# Fitting a minibinder to a helix and strand edge of a TIGR00725 family protein

The site on this TIGR00725 family protein posed a mixed chemical problem. A helix bearing small hydrophobic side chains and arginines lay beside a strand that ran into a glycine-containing loop, so a binder faced nonpolar surface, positive charge and backbone groups close together. All structures and binding outcomes here were computed, and none was measured in an experiment.

Target sequence: MRMLVAVCGSDADDAHLSSVALAVAERVGRGIAQRGGVLVCGGRGGVMRAACKGAKEMKGVTVGLLPDSKDEANEFVDIPLSTGLGMRRNFLVVSAADAVIAIGGRYRWVCR

Starting minibinder, 92 residues: MWVLVLDEEDLRSIYIYKVVGGRIQPRPTRIRFEAKSDDELIQLATNARLAAVDAIAKAKDKKAGDTITVTVPDEDGKKTRTVTLTLEPAPQ

Predicted structure:
């Protein structure tokens, strides 16, 4: 069974998003795919998009759990799933994964 | 179950949290390291995260009371060190 690795972090509109975080995200995404893992994320931009891009560079599989609509998915998501949960979708991303990797951001890991 | 949550708010800290039932548990293990350049920071932060993935992969066949190890940067960033995590039972 393939390991599911979640990647979470700053979205594209986050003032704290940095070029370092984006570079780490892309390299982490490559590493997940190289290990045969499936990348799971919130499916939007910023860190999530960079990680998905990295995974696709290594021909990995990417899953996006979108808050409202599949149309929100970045172009590197293979399997976009609309949840209808808004911001609560972050709970599903964490709950579905075997490991969770955060890159940048604040408050992202306060979940119930 | 263990989930490694690595926070980059200050870019030089790694926080390792246990996740049980979809909930991040309190009281992380904090690992702080130094990096002298953006290139070094990118490499150390990437390597630590992928080492955490490797450690969790090994944990899938372990049980409460067992240990796993995570290889992380040491405090000066020039070497690595290991952090030992003890697996805890799932809450009721």
């Amino acid at each position: 069974m393939r390991m599911l690795v979640a990647v979470c972090g700053s979205d594209a509109d986050d003032a704290h998003l940095s070029s370092v975080a984006l570079a780490v995200a892309e390299r982490v995404g490559r590493g997940i795919a190289q290990r045969g893992g499936v990348l799971v994320c919130g499916g939007r931009g910023g860190v999530m998009r960079a990680a998905c891009k990295g995974a696709k560079e290594m021909k990995g599989v990417t899953v996006g759990l979108l808050p409202d609509s599949k149309d929100e998915a970045n172009e590197f998501v293979d399997i976009p799933l609309s949840t209808g949960l808004g911001m609560r979708r972050n709970f599903l991303v964490v709950s579905a994964a075997d490991a969770v990797i955060a890159i940048g951001g604040r408050y992202r890991w306060v979940c119930r | 179950m263990w989930v490694l949550v690595l926070d980059e708010e200050d870019l030089r800290s790694i926080y390792i949290y246990k996740v049980v039932g979809g909930r991040i548990q309190p009281r992380p293990t904090r690992i702080r390291f130094e990096a002298k350049s953006d290139d070094e920071l990118i490499q150390l932060a990437t390597n630590a995260r992928l080492a955490a993935v490797d450690a969790i992969a090994k944990a899938k066949d372990k049980k409460a009371g067992d240990t796993i190890t995570v290889t992380v940067p040491d405090e000066d960033g020039k070497k690595t060190r290991t952090v030992t995590l003890t697996l805890e039972p799932a809450p009721q």

Each design was made from the best one so far, called the template. Residues belong to the binder unless marked as the target's.

## The middle of the binder helix

R49Q+L50K replaced Arg49, which touched target Val28, Ile101 and Ile103 and hydrogen-bonded to the target Ala102 backbone, and Leu50, which lay against target Val28, Gly31 and Arg35. Predicted verdict: a large loss. No reliable pose emerged, possibly because the polar replacements covered this nonpolar patch poorly.

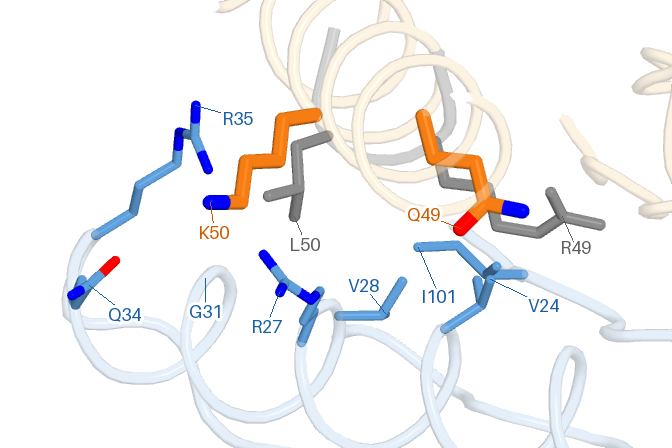
R49Q+L50K, with old side chains gray, new ones orange and target residues, including Val28, Arg35 and Ile101, blue. Each close-up shows one of several predicted models, with close polar atoms joined by dashes; the description keeps to bonds found in a majority of the models.

T46F+L50D changed Leu50 along with Thr46, which rested on target Arg27. Once these edits were made, the modelled interaction was severely undermined. The binder could not be placed with confidence. Burying a carboxylate at position 50 may have been costly, though the bulky phenylalanine could also have contributed.

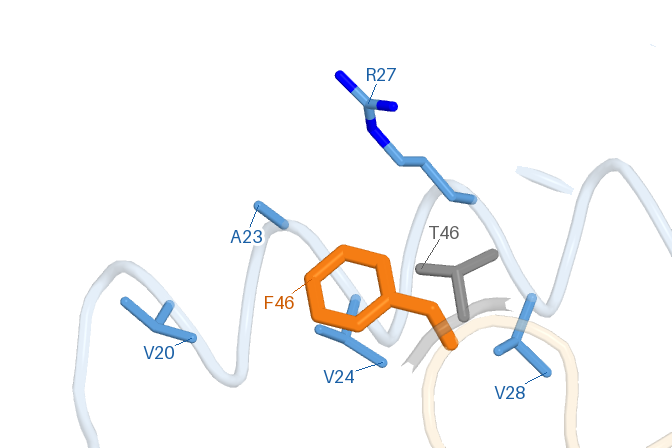
T46F, laid onto the earlier pose, near target Val24, Arg27 and Val28.

## The first strand, loops and helix face

L6K altered a first-strand leucine that only grazed target Ala102 and Ile103. Note on L6K: it left predicted affinity about as it was. Lys6 brushed target Ala102 and Arg108, while Leu11 reached target Val20 and Ala21. The position was probably exposed enough in this pose to tolerate charge. The edit was not kept.

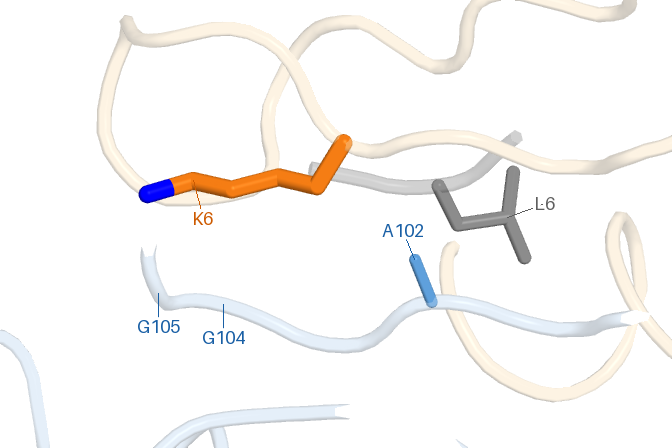
L6K, with the old binder laid onto the new pose, near target Ala102, Gly104 and Gly105.

In I24L+I42K+K60E, loop residue Ile24 had touched target Cys111, helix residue Ile42 had covered target Val20, Ala23, Val24 and Arg27, and loop residue Lys60 had skimmed target Met1, Met3 and Asp98. This variant's computed binding was far weaker than the template's. No dependable pose was found. A lysine among valines and beside an arginine was a plausible cause, but was not tested alone.

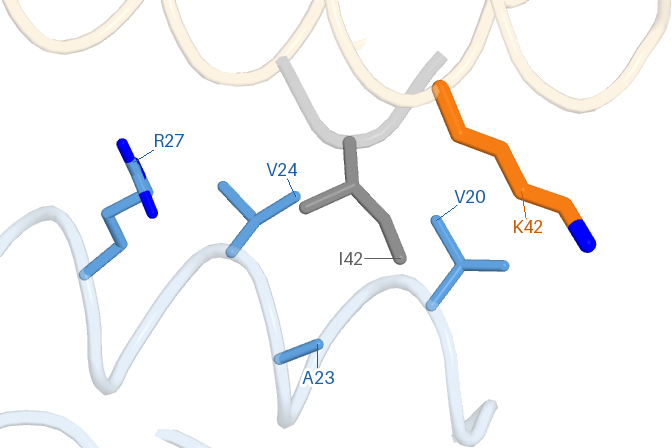
I42K beside target Val20, Ala23, Val24 and Arg27.

A59G removed a methyl group from a loop residue with no lasting target contact. Predicted verdict: a gain, and this became the template. Gly59 also stayed clear of the target. Leu11 picked up target Val20 and Ala21, and Thr46 target Val28, while Arg49 and Ile56 lost some packing. A more flexible loop may have let the helix settle differently.

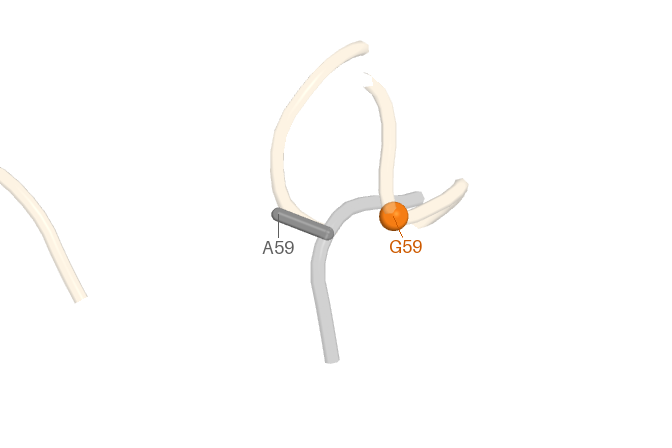
A59G, with no target residue near enough to draw.

D7Y+I24W+T46Y put aromatic rings at loop residue Asp7, which grazed target Gly105, at Ile24, on target Cys111, and at Thr46, on target Arg27 and Val28. With these edits made, the predicted interaction was greatly weakened. Tyr7 met target Arg106 and Tyr107 and Trp24 kept target Cys111, but Tyr46 held only target Arg27. Ile42, Val53 and Ile56 all lost contacts, suggesting that the added bulk disturbed the seating of the helix.

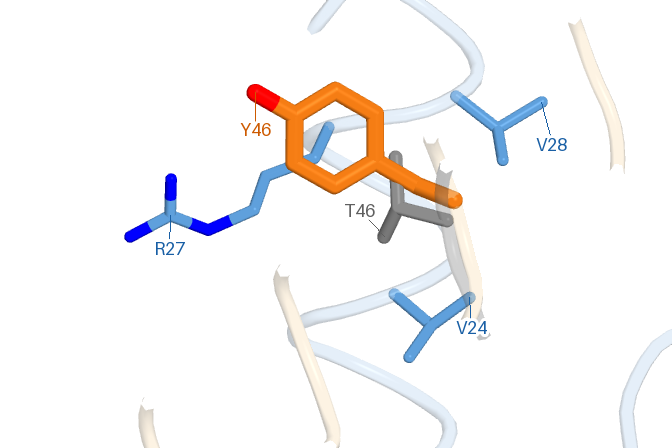
T46Y beside target Val24, Arg27 and Val28.

L6V+E8F+V53K changed Leu6, then against target Ile103 and Gly104, loop residue Glu8, just reaching target Arg108, and helix residue Val53, nestled among target Met3, Val5 and Ile101. Note on this combination: it sharply weakened predicted affinity. The pose was left uncertain. Charge in the hydrophobic cluster around position 53 seemed the likeliest cause.

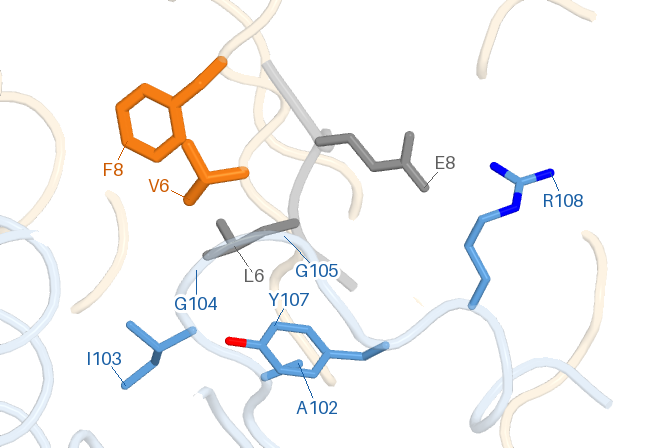
L6V+E8F, laid onto the earlier pose, near target Ile103, Gly104 and Arg108.

A45M lengthened a helix alanine that sat on target Val24. This variant's modelled binding was weaker than the template's. Met45 reached target Val20 as well, but Asp38 and Leu41 lost that same valine and Leu11 lost target Ala21. Despite new contacts at Glu8 and Arg49, the longer side chain appeared to crowd out its neighbours.

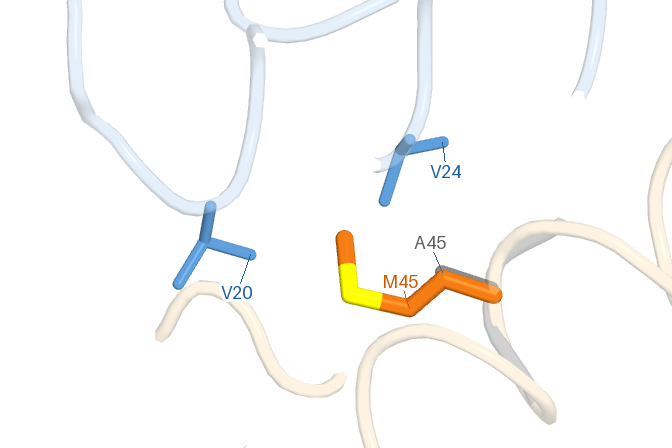
A45M beside target Val20 and Val24.

D54E extended a helix aspartate that lay against target Arg35 and formed a salt bridge with it. Predicted verdict: neutral, so the template kept Asp54. Glu54 preserved the bridge, with some rearrangement at Val53 and Ile56. The charge pair apparently tolerated either length.

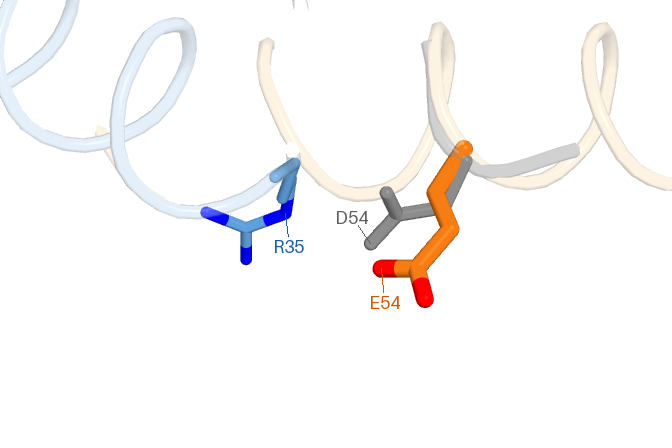
D54E beside target Arg35.

## The strand pairing and the adjoining helix

M1Q+P73K replaced Met1, which touched target Val94 and Asp98, and Pro73, a fourth-strand residue with no stable target contact. Once both edits were made, the predicted interaction was strengthened, and both entered the template. Neither new residue engaged the target steadily. However, Trp2 met target Asp98, Leu4 met target Val100, and Val5 formed a backbone hydrogen bond with that valine. Better strand pairing was a likely reason, though neither edit could be credited alone.

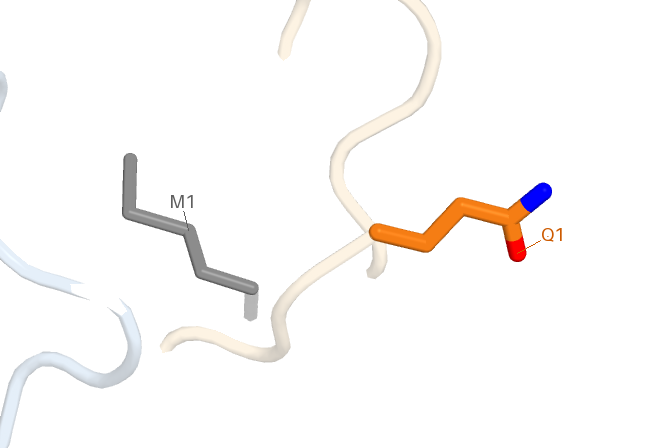
M1Q, with the old binder laid onto the new pose and no target residue near enough to draw.

D7F+I24S changed Asp7, by then hydrogen-bonded to the target Gly104 backbone, and Ile24, still on target Cys111. Note on the pair: it lowered expected affinity. Phe7 leaned on target Gly104 without the hydrogen bond, Ser24 made no lasting contact, and Trp2 and Leu4 lost their recent packing. Each replacement probably lacked the chemistry its predecessor had used.

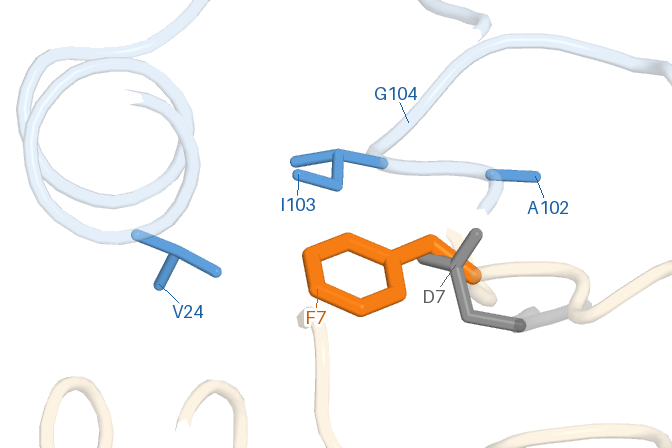
D7F near target Ala102, Ile103 and Gly104.

E9G+T46R replaced loop residue Glu9, salt-bridged to target Arg106, and Thr46, against target Arg27 and Val28. Binding of this variant was computed to be far weaker than the template's. Gly9 only skimmed target Gly104 and Gly105. Arg46 hydrogen-bonded to target Gln34 and the target Arg27 backbone, but came close to target Arg35. Repulsion and the missing salt bridge may have outweighed the new bonds.

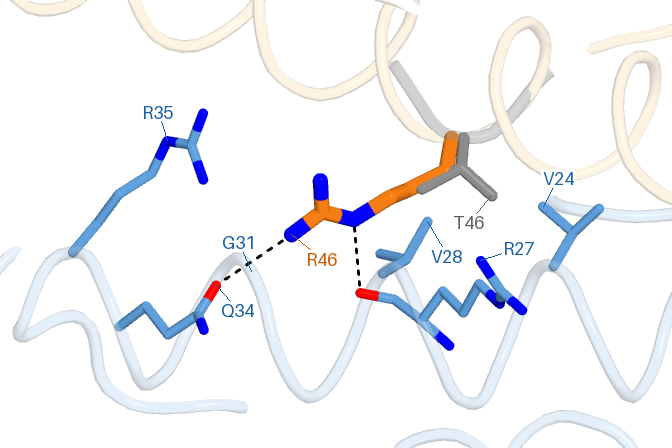
T46R among target Arg27, Val28, Gln34 and Arg35.

E8K+R49W+A57K changed Glu8 and Ala57, in faint contact with target Arg108 and Met3 respectively, and Arg49, which spanned target Ile101 to Ile103. Predicted verdict: a large loss. Lys8 had no stable partner, while Lys57 reached target Met3 and the target Arg35 backbone. Trp49 covered target Val24 and Ile101 to Ile103 but lacked arginine's hydrogen bond. These contacts did not readily explain so large a drop.

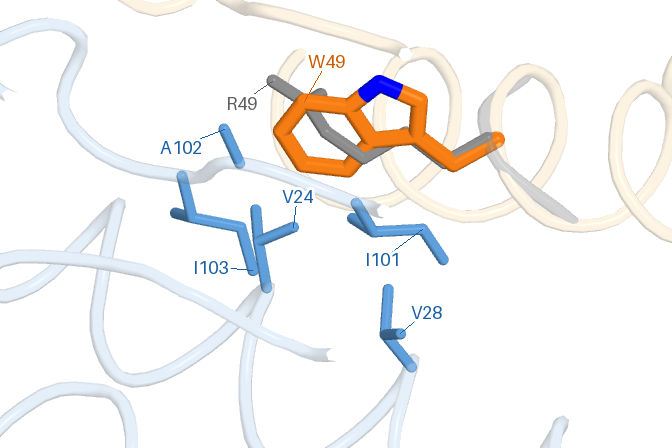
R49W beside target Val24, Ile101, Ala102 and Ile103.

L6Y+D7P+R49W combined the same Arg49 edit with changes to Leu6, then on target Tyr107 and Arg108, and Asp7, bonded to target Gly104. With these in place, the modelled interaction was badly undermined. The pose moved: Trp2 replaced Val5 as backbone partner of target Val100, and Tyr6 paired with target Ala102 and Gly104. Pro7 hardly reached target Gly105, and Trp49 lay on target Val28, Ile101 and Ala102. Tryptophan's bulk or proline's rigidity may have strained the fit.

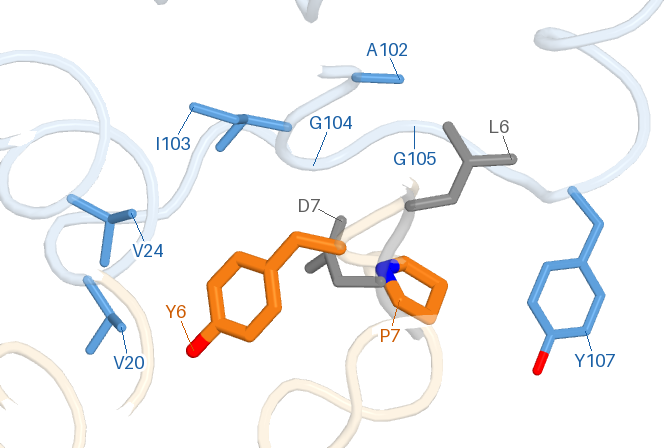
L6Y+D7P, with the old binder laid onto the new pose, near target Val24, Ala102, Ile103 and Gly104.

V5A+R49L+T69K changed Val5, backbone-paired with target Val100 and Ala102, Arg49, still along target Ile101 to Ile103, and fourth-strand Thr69, which had no regular target contact. Note on this set: it improved predicted affinity and was carried forward. Ala5 touched target Tyr107, Leu49 fitted against target Val28 and Ile101, and Lys69 stayed unengaged. Gln1 bonded to the backbone of target Val94 and Ala97, and Trp2 paired with target Val100. Those bonds had also appeared in the preceding design, so they were evidently not sufficient. Leucine plausibly suited the nonpolar patch, but its share was not isolated.

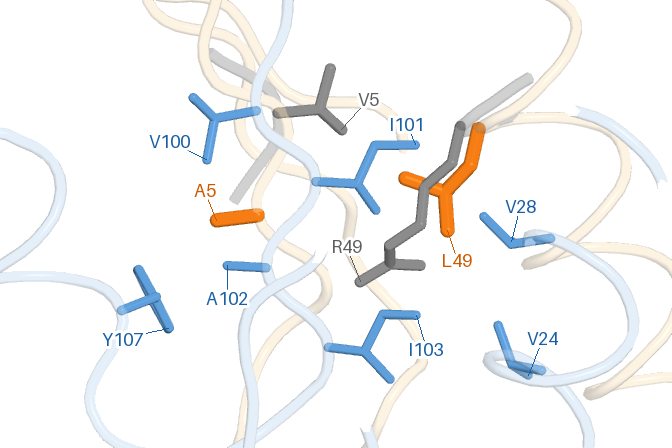
V5A+R49L near target Val28, Val100, Ile101 and Tyr107.

## The loops and the region around target Arg35

D74S removed a charge from a loop residue with no persistent target contact. This variant's predicted binding was on par with the template's, and the edit was not kept. Ser74 likewise stayed out of the interface, which probably explained the result.

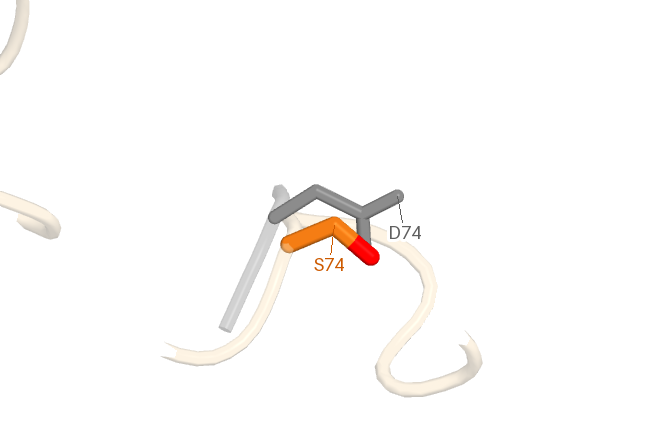
D74S, with no target residue near enough to draw.

E8D+L50Y+D54L altered Glu8, on target Gly104 and Gly105, Leu50, on target Gly31 and Arg35, and Asp54, salt-bridged to that arginine. Predicted verdict: a large loss. Asp8 kept both glycines, and Tyr50 hydrogen-bonded to the backbone of target Arg27 and Gly31. Leu54 touched target Arg35 without pairing its charge, and Leu49 lost target Val28. The broken bridge and crowding by tyrosine were both plausible causes.

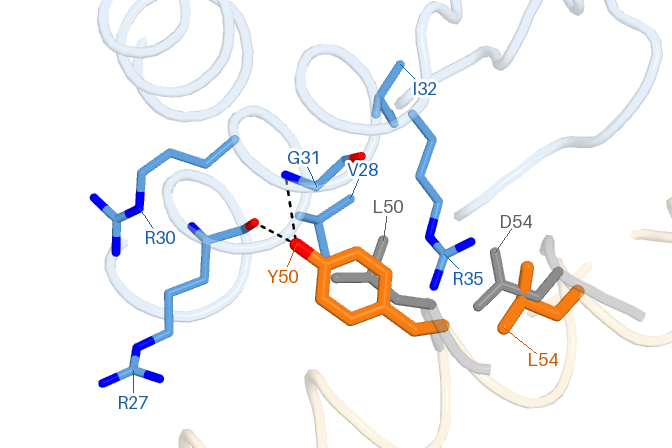
L50Y+D54L beside target Arg27, Val28, Gly31 and Arg35.

## The whole interface

The best design carried M1Q+V5A+R49L+A59G+T69K+P73K. Its predicted binding was far better than that of the starting design, and its interface was modelled with confidence.

Final sequence: QWVLALDEEDLRSIYIYKVVGGRIQPRPTRIRFEAKSDDELIQLATNALLAAVDAIAKGKDKKAGDTIKVTVKDEDGKKTRTVTLTLEPAPQ

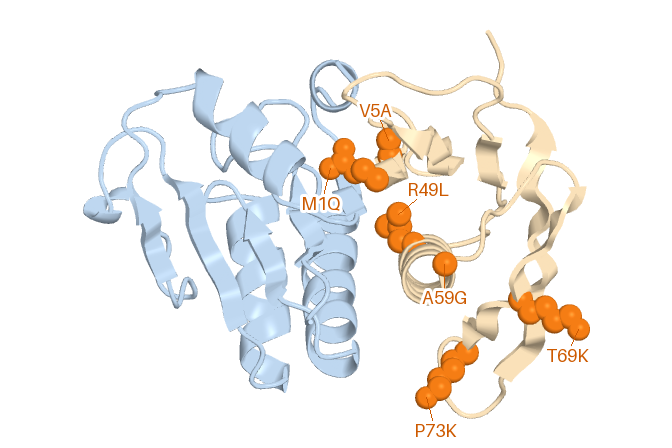
The final complex, with the target pale blue, the binder pale orange and side chains that differ from the start as orange spheres.

The predictions favored a binder that paired a strand with the target and laid a mostly aliphatic helix alongside. Trp2, Leu4 and Leu6 supplied backbone hydrogen bonds along target Val100 and Ala102, while hydrophobic Val3, Tyr17 and Ile24 covered target Cys111. On the helix, the preferred side chains were Ile42 and a small Ala45 at target Val24, a compact Thr46 at target Arg27, leucines at 49 and 50, and Val53 against target Met3 and Ile101. Either acid at position 54 served target Arg35.

The predictions disfavored charge at positions 42, 50 and 53, bulk at 45 and 46, aromatic rings at 49 and 50, and removal of the acids at 7, 9 and 54. Of these warnings, only the one at 45 rested on a single edit, and the others were inferred from combinations.